Computed effects of single changes in a minibinder against thioredoxin

The binder covers the active-site face of thioredoxin, a small protein that reduces disulfide bonds in other proteins. This surface combines an exposed tryptophan beside the catalytic cysteines, a greasy patch on the neighbouring helix, several charged side chains, and loops whose backbone is open to hydrogen bonding.

Target, thioredoxin: MYTELTEDTLQNIVNDNEKVVVQYGATWCGNCRIMKPKFKKLAAENEEIPFLYVDAEKLPESRKLATVDNLPTFAIFKNGELVNQVQSNQAESLINLFNELH
Starting binder, 80 residues: DEELEEKYKDLLELDDEDFLSIEEIIQIIVAFINKLLEALKNAKKGTEKAIKELIFMLNQIPNFLEFLIIVYLYMKRKAQ

Backbone model:
Amino acid sequence: MYTELTEDTLQNIVNDNEKVVVQYGATWCGNCRIMKPKFKKLAAENEEIPFLYVDAEKLPESRKLATVDNLPTFAIFKNGELVNQVQSNQAESLINLFNELH
Amino acid sequence: DEELEEKYKDLLELDDEDFLSIEEIIQIIVAFINKLLEALKNAKKGTEKAIKELIFMLNQIPNFLEFLIIVYLYMKRKAQ
């Protein structure tokens, strides 16, 4: 299920859910906007898993859960822990990252 | 041009469906430029935080240029 996070609560969400997928972005990030529909499409195919869009500038505590040196950054969490992340504008990279969650 | 279109073919096919209006493209371009200028202005303070923010924004420039290429290819396809 796709949600845009409005409160800085990602830590709580990753603790409360077995699997979580995150797109880190910002309003000035063009590649983030291009990748958002692909992220939403994957979320629609996996509604049981939280897919969260996190503004890395507005939500600094949620940003700290991954290494966000470039945008977009996609991250996967399992059982409260970061499993892996990728910085890419390619749908294949997002899908390959997601498949690491099984 | 053909090599670039093949490289970004997947991205160009999905953009028409949801979100990429001319107005939105302009807003993103303006927002990036303003954010970069703000980071440059703040870097005059010389603080470690302001310099790190500038470095972060400078690191986004290649992605911004890639976005502009995608926009160019998108506009070219719509004009045909």

All structures here are models, and each verdict on whether a change helps, harms or leaves binding alone is likewise a computation, not a measurement.

In the starting model, three binder helices share the work. On helix 2, Ala31, Phe32 and Lys35 cover the target's Trp28; Lys35 also forms a salt bridge with target Glu57, and Glu24 forms one with target Arg33. On helix 3, Phe56 and Met57 add to the cover over Trp28, while the side chains of Gln60 and Asn63 hydrogen-bond to the backbone of the target loop around Asp69 and Leu71. Further along helix 3, Phe67 and Ile70 rest on target Ile34. Helix 1 and the loop after it reach target Ile34 and Lys38. Each variant below is compared with the parent sequence, meaning the best design up to that point.

The change p.Leu14Met, in the loop after helix 1, is predicted to be neutral, and the parent sequence stands. Leu14 lies against the target's Lys38; Met14 keeps that contact and adds Pro37. Both side chains are hydrophobic and similar in size, which probably explains the small effect.

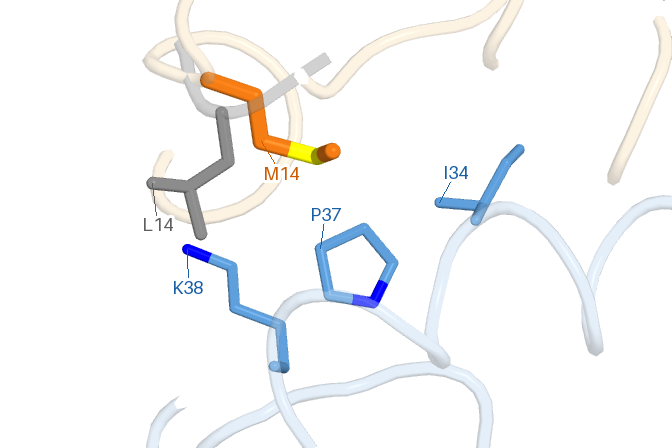
Close-up of p.Leu14Met, with the old side chain in gray, the new one in orange and the target's Ile34, Pro37 and Lys38 in blue. Throughout, dashed lines are the polar contacts of just the one model drawn; some don't hold up in repeat predictions, and the text doesn't count them.

The change p.Lys76Arg, near the end of helix 3, is also predicted to be neutral and is not carried forward. Neither side chain has a lasting contact with the target, and the positive charge is kept, so little is expected to change.

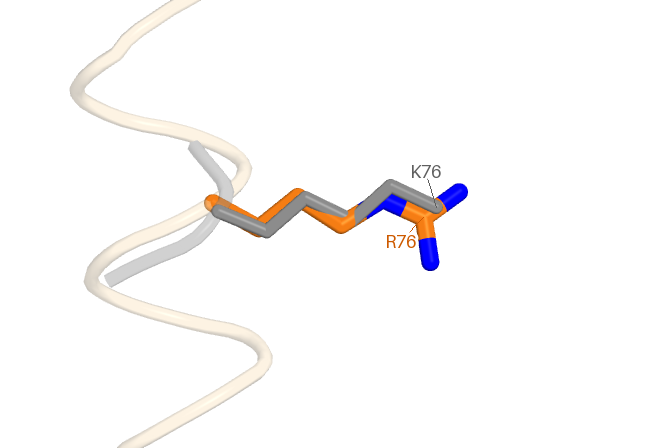
Close-up of p.Lys76Arg, where no target residue is close enough to be drawn.

With p.Phe19Ile, in the same loop as Leu14, the variant performs on a par with the parent sequence in silico, and Phe19 is retained. Both side chains only graze the target's Arg33. The backbone of binder Glu13 gains a hydrogen bond to target Lys38, with no visible benefit. Here the aromatic ring seems to contribute little that a smaller hydrophobic side chain cannot.

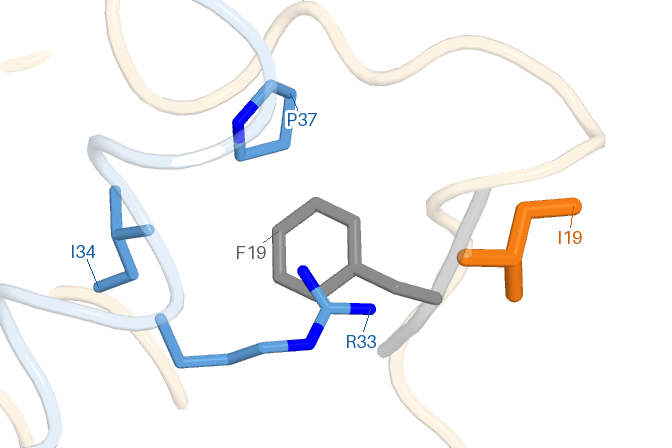
Close-up of p.Phe19Ile with the target's Arg33, Ile34 and Pro37.

The change p.Phe67His, on helix 3, is predicted to be deleterious, so Phe67 stays. Histidine still touches the target's Gly30 and Ile34, just as phenylalanine does, so the contacts alone do not account for the loss. A likely reason is polarity: the histidine ring is less suited to lying against a greasy isoleucine.

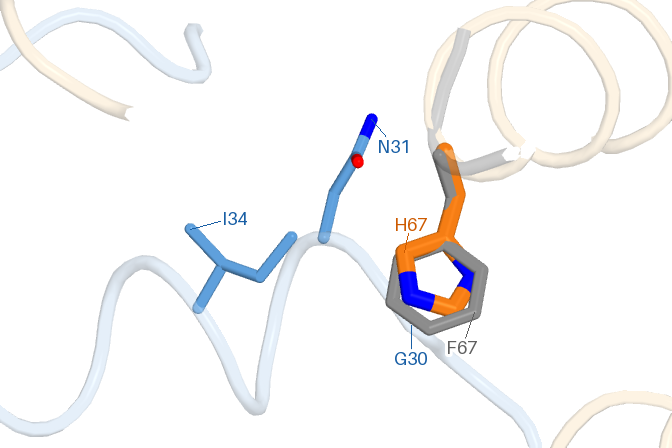
Close-up of p.Phe67His with the target's Gly30, Asn31 and Ile34.

The change p.Leu11Gln, on helix 1, outperforms the parent sequence in silico and is carried forward. Leu11 sits against the target's Ile34 and Lys38. Gln11 keeps Ile34, exchanges Lys38 for Asn89, and hydrogen-bonds to Gln90. Nearby, binder Asp10 now contacts Gln90 and hydrogen-bonds to the backbone of Ala91, while Leu14 reaches Ile34. A polar side chain plausibly suits the polar Asn89 and Gln90 better than leucine does.

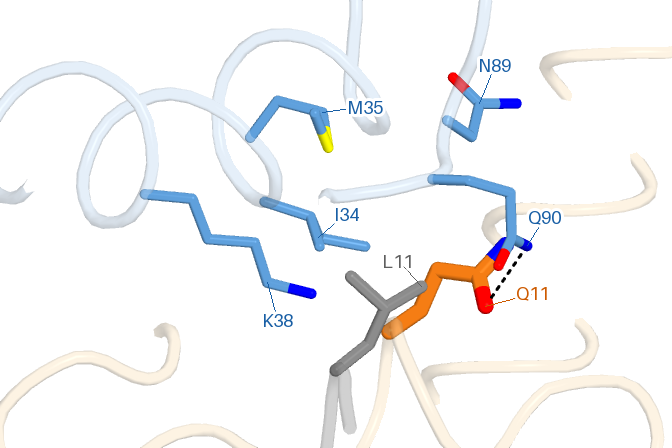
Close-up of p.Leu11Gln with the target's Ile34, Met35, Lys38, Asn89 and Gln90.

Against this Gln11 parent, p.Ile28Arg on helix 2 is predicted to be strongly deleterious and is dropped. Ile28 rests on the target's Gly30 and Arg33. Arg28 touches Thr27 instead and places its positive charge close to that of Arg33. The whole binder shifts in the model, and Asp10 loses its links to target Lys38 and Gln90, although Phe56 and Gln60 pick up new contacts. Charge repulsion is the probable cause.

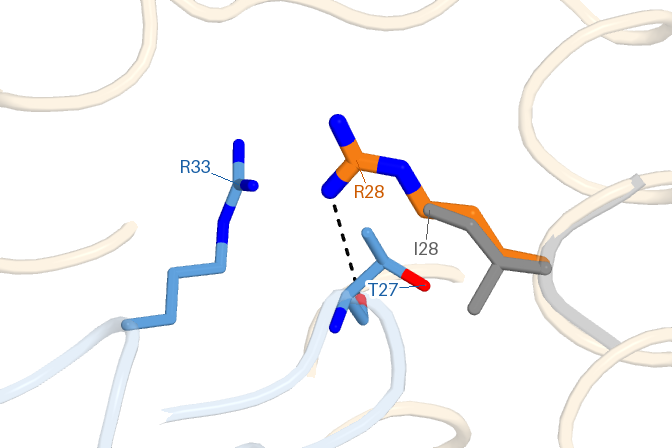
Close-up of p.Ile28Arg, with the old binder laid onto the new pose and the target's Thr27 and Arg33 drawn.

The change p.Gln11His revisits helix 1, and the modelled interface deteriorates; Gln11 remains. His11 still touches the target's Ile34 and hydrogen-bonds to the backbone of Asn89, but the bond to Gln90 is gone. Binder Asp10 also loses its hydrogen bond and salt bridge to Lys38 and its contact with Gln90. Being polar is evidently not enough here, and the bulkier ring may fit less well among these partners.

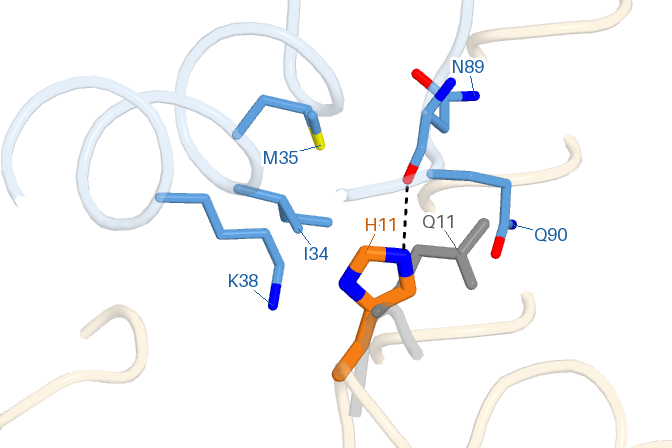
Close-up of p.Gln11His with the target's Ile34, Met35, Lys38, Asn89 and Gln90.

At position 67, p.Phe67Leu underperforms the parent sequence in silico and is set aside. Leucine keeps the contact with the target's Gly30 but no longer reaches Ile34. Binder Asn63, one turn earlier on the helix, loses its backbone hydrogen bond to Asn31 and its bond to Asn89, while Gln60 gains one to Asn70. The smaller side chain probably leaves Ile34 less well covered.

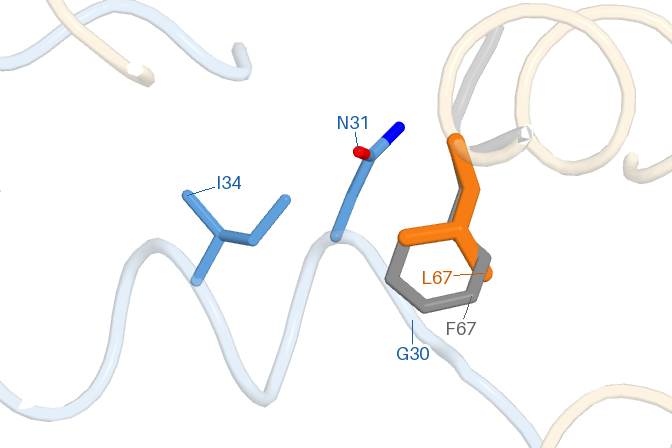
Close-up of p.Phe67Leu with the target's Gly30, Asn31 and Ile34.

The change p.Glu48Lys, early in helix 3, reverses a charge yet is predicted to be neutral; the parent sequence is unchanged. Neither side chain has a steady contact with the target. Binder Asn63 loses a hydrogen bond to Asn89 in this model, apparently at little cost.

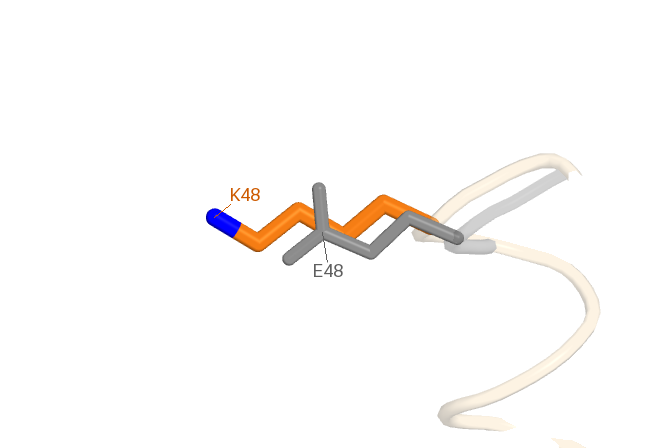
Close-up of p.Glu48Lys, where no target residue is close enough to be drawn.

For p.Gln27Lys, on helix 2, the prediction is again neutral, and Gln27 is kept. The residue has no steady contact with the target before or after the change, so the added positive charge has no close partner to attract or repel.

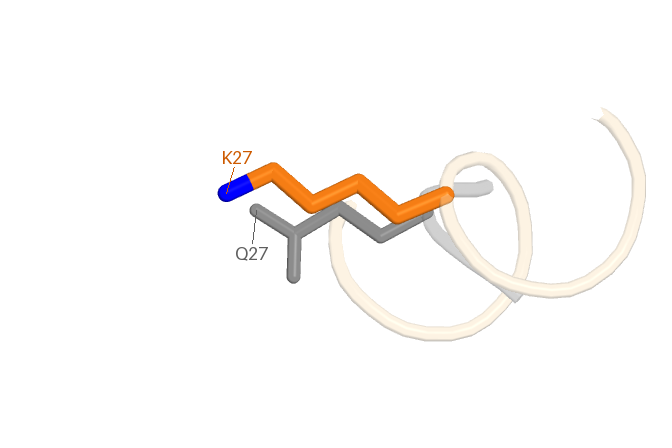
Close-up of p.Gln27Lys, where no target residue is close enough to be drawn.

The change p.Leu37Ile, further along helix 2, leaves predicted binding essentially level, and Leu37 stays. This position does not touch the target in either model, and the two side chains are equally hydrophobic and nearly the same size.

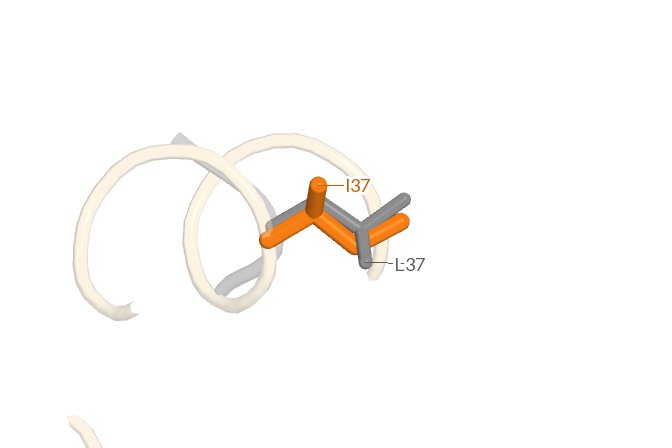
Close-up of p.Leu37Ile, where no target residue is close enough to be drawn.

The change p.Glu66Asp, on helix 3, is predicted to be neutral and is not adopted. Glu66 hydrogen-bonds to the target's Asn31 and Asn89, whereas the shorter Asp66 only skims them. The negative charge survives but the bonds do not, which suggests that they add little to the predicted affinity.

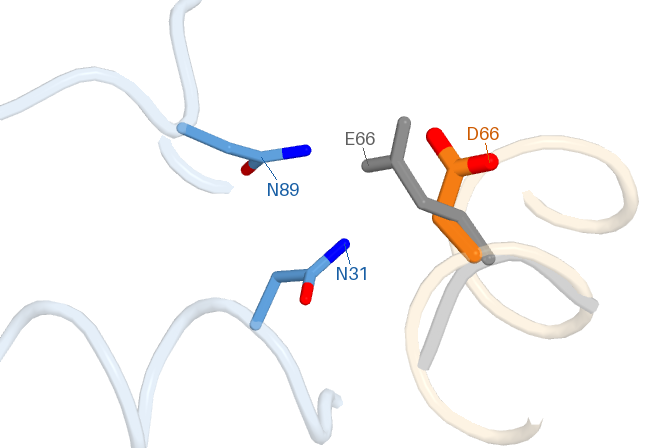
Close-up of p.Glu66Asp with the target's Asn31 and Asn89.

The change p.Phe67Gly is predicted to be strongly deleterious, and Phe67 is retained once more. Glycine has no side chain to set against the target's Gly30 and Ile34, and only brushes Asn31. Binder Leu14 also loses its contacts with Ile34 and Lys38. Extra hydrogen bonds from Gln11 to Asn89 do not make up for this, presumably because so much hydrophobic cover is missing.

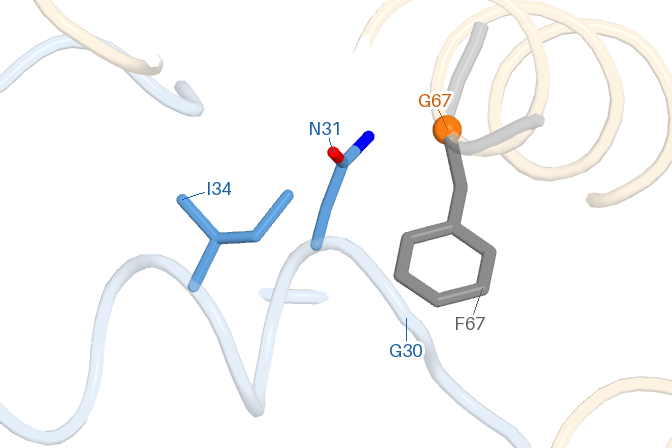
Close-up of p.Phe67Gly with the target's Gly30, Asn31 and Ile34.

The change p.Leu20Phe, where the loop leads into helix 2, is predicted to be neutral, so Leu20 stays. Leu20 lies against the target's Arg33; Phe20 does too, and adds Ile34. At the same time binder Leu14 lets go of Ile34, so one hydrophobic contact may simply replace another.

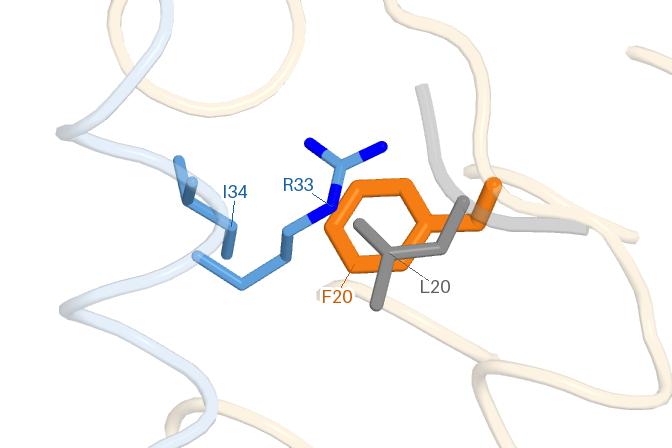
Close-up of p.Leu20Phe with the target's Arg33 and Ile34.

At the same position, p.Leu20Pro is predicted to be beneficial and joins p.Leu11Gln in the parent sequence. Pro20 touches the target's Arg33 and Ile34, as Phe20 does, so those contacts cannot by themselves explain the gain. In this model binder Phe19 also settles on Ile34 and Gln11 hydrogen-bonds to the backbone of Asn89, while Asn63 loses a bond to Asn89 and Ile70 loses Ile34. The added cover from Phe19 is one possible reason.

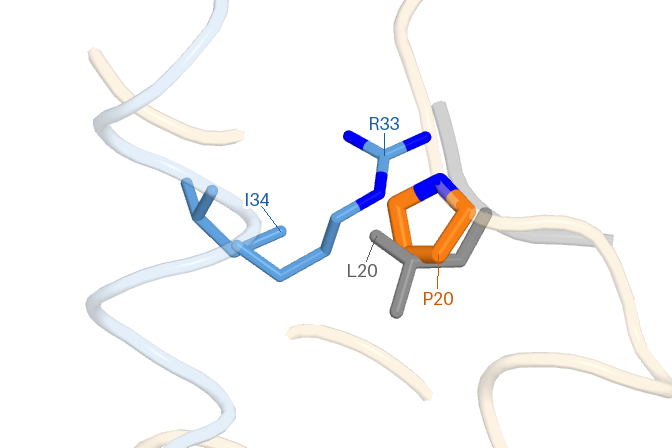
Close-up of p.Leu20Pro with the target's Arg33 and Ile34.

The change p.Leu14Met, now made alongside Gln11 and Pro20, outperforms the parent sequence in silico and is carried forward. Leu14 touches the target's Ile34, Pro37 and Lys38, and Met14 keeps only Ile34. Binder Asn63 gains hydrogen bonds to Asn31 and Asn89 but loses one to Asn70; Asp10 and Glu66 each lose a bond as well. The contacts do not clearly explain the improvement. The same change is neutral in the starting design, so its predicted value appears to depend on the surrounding sequence.

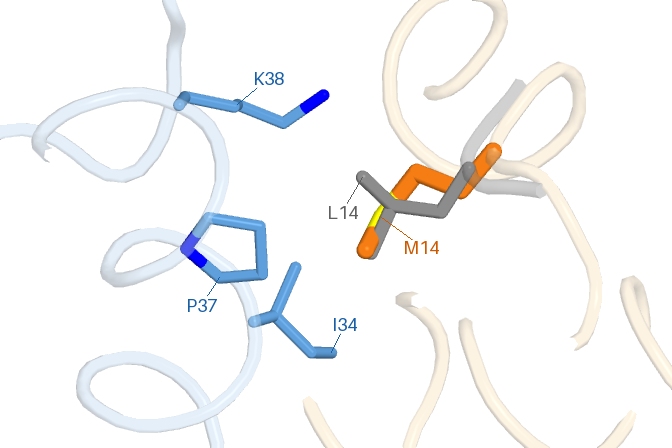
Close-up of p.Leu14Met with the target's Ile34, Pro37 and Lys38.

From this parent, p.Met14Ser is predicted to be deleterious, and Met14 remains. Serine gives up the target's Ile34 and merely grazes Lys38. Binder Pro20 also leaves Ile34, and Asn63 loses its contacts with Asn31, while Asp10, Asn63 and Glu66 gain hydrogen bonds elsewhere. A small, polar side chain is probably a poor cover for Ile34.

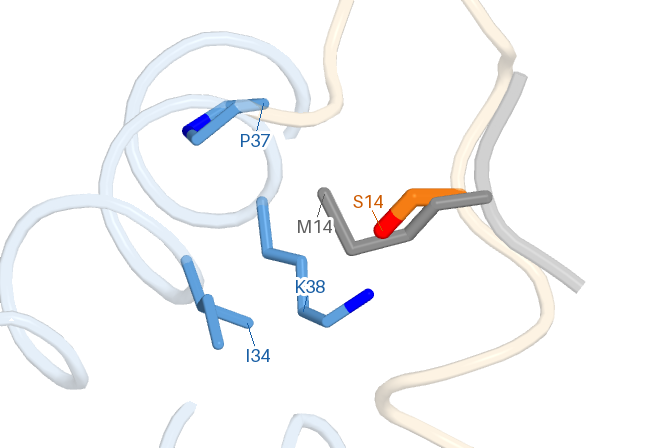
Close-up of p.Met14Ser with the target's Ile34, Pro37 and Lys38.

The change p.Phe19Glu also underperforms the parent sequence in silico, and Phe19 is kept. Phe19 rests on the target's Ile34; Glu19 leaves it and only skims Arg33. Pro20 loses Ile34 too, and binder Ile28 loses Gly30. The opposite charge of Arg33 does not rescue the variant, probably because a charged side chain cannot replace hydrophobic cover.

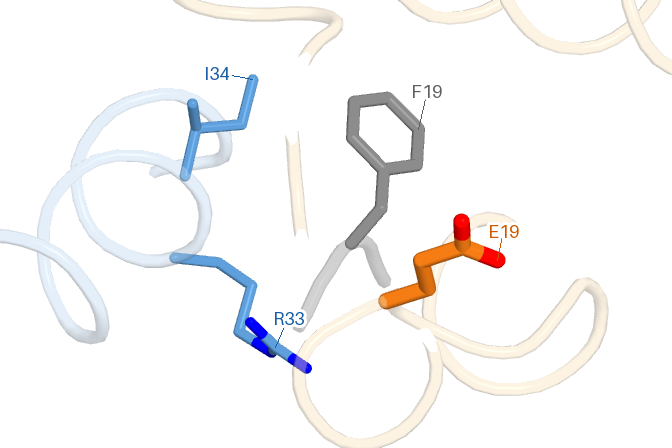
Close-up of p.Phe19Glu with the target's Arg33 and Ile34.

The best design therefore carries three changes from the start: p.Leu11Gln, p.Leu14Met and p.Leu20Pro. It is predicted to be far better than the starting binder, and its modelled interface is a confident one.

Final binder: DEELEEKYKDQLEMDDEDFPSIEEIIQIIVAFINKLLEALKNAKKGTEKAIKELIFMLNQIPNFLEFLIIVYLYMKRKAQ

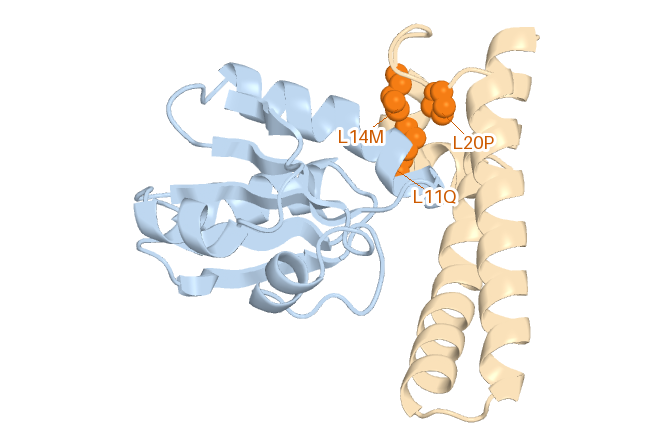
The whole final complex, with the target in pale blue, the binder in pale orange and the side chains that differ from the start as orange spheres.

Taken together, the predictions favor a binder that keeps the target's Ile34 well covered. Position 67 carries much of this: phenylalanine is preferred, and histidine, leucine and especially glycine all fare worse. Positions 14 and 19 also call for hydrophobic side chains. Serine at 14 and glutamate at 19 are unfavorable, while methionine at 14 helps only in the later background and isoleucine at 19 is neutral in the starting one. At position 20 proline is favored over leucine, and phenylalanine brings no gain.

Beside the target's Asn89 and Gln90, position 11 favors glutamine over both leucine and histidine. Next to target Arg33, position 28 should stay uncharged and hydrophobic, since arginine there is strongly disfavored; Glu24 supplies the matching negative charge. The cover over Trp28 from Ala31, Phe32, Lys35, Phe56, Met57 and Gln60, and the hydrogen bonds from Gln60 and Asn63 to the loop backbone, persist in the final model. None of these residues is varied, so their importance is inferred from contacts alone. Changes at positions 27, 37, 48 and 76, away from the target, are predicted to matter little, and shortening Glu66 is tolerated.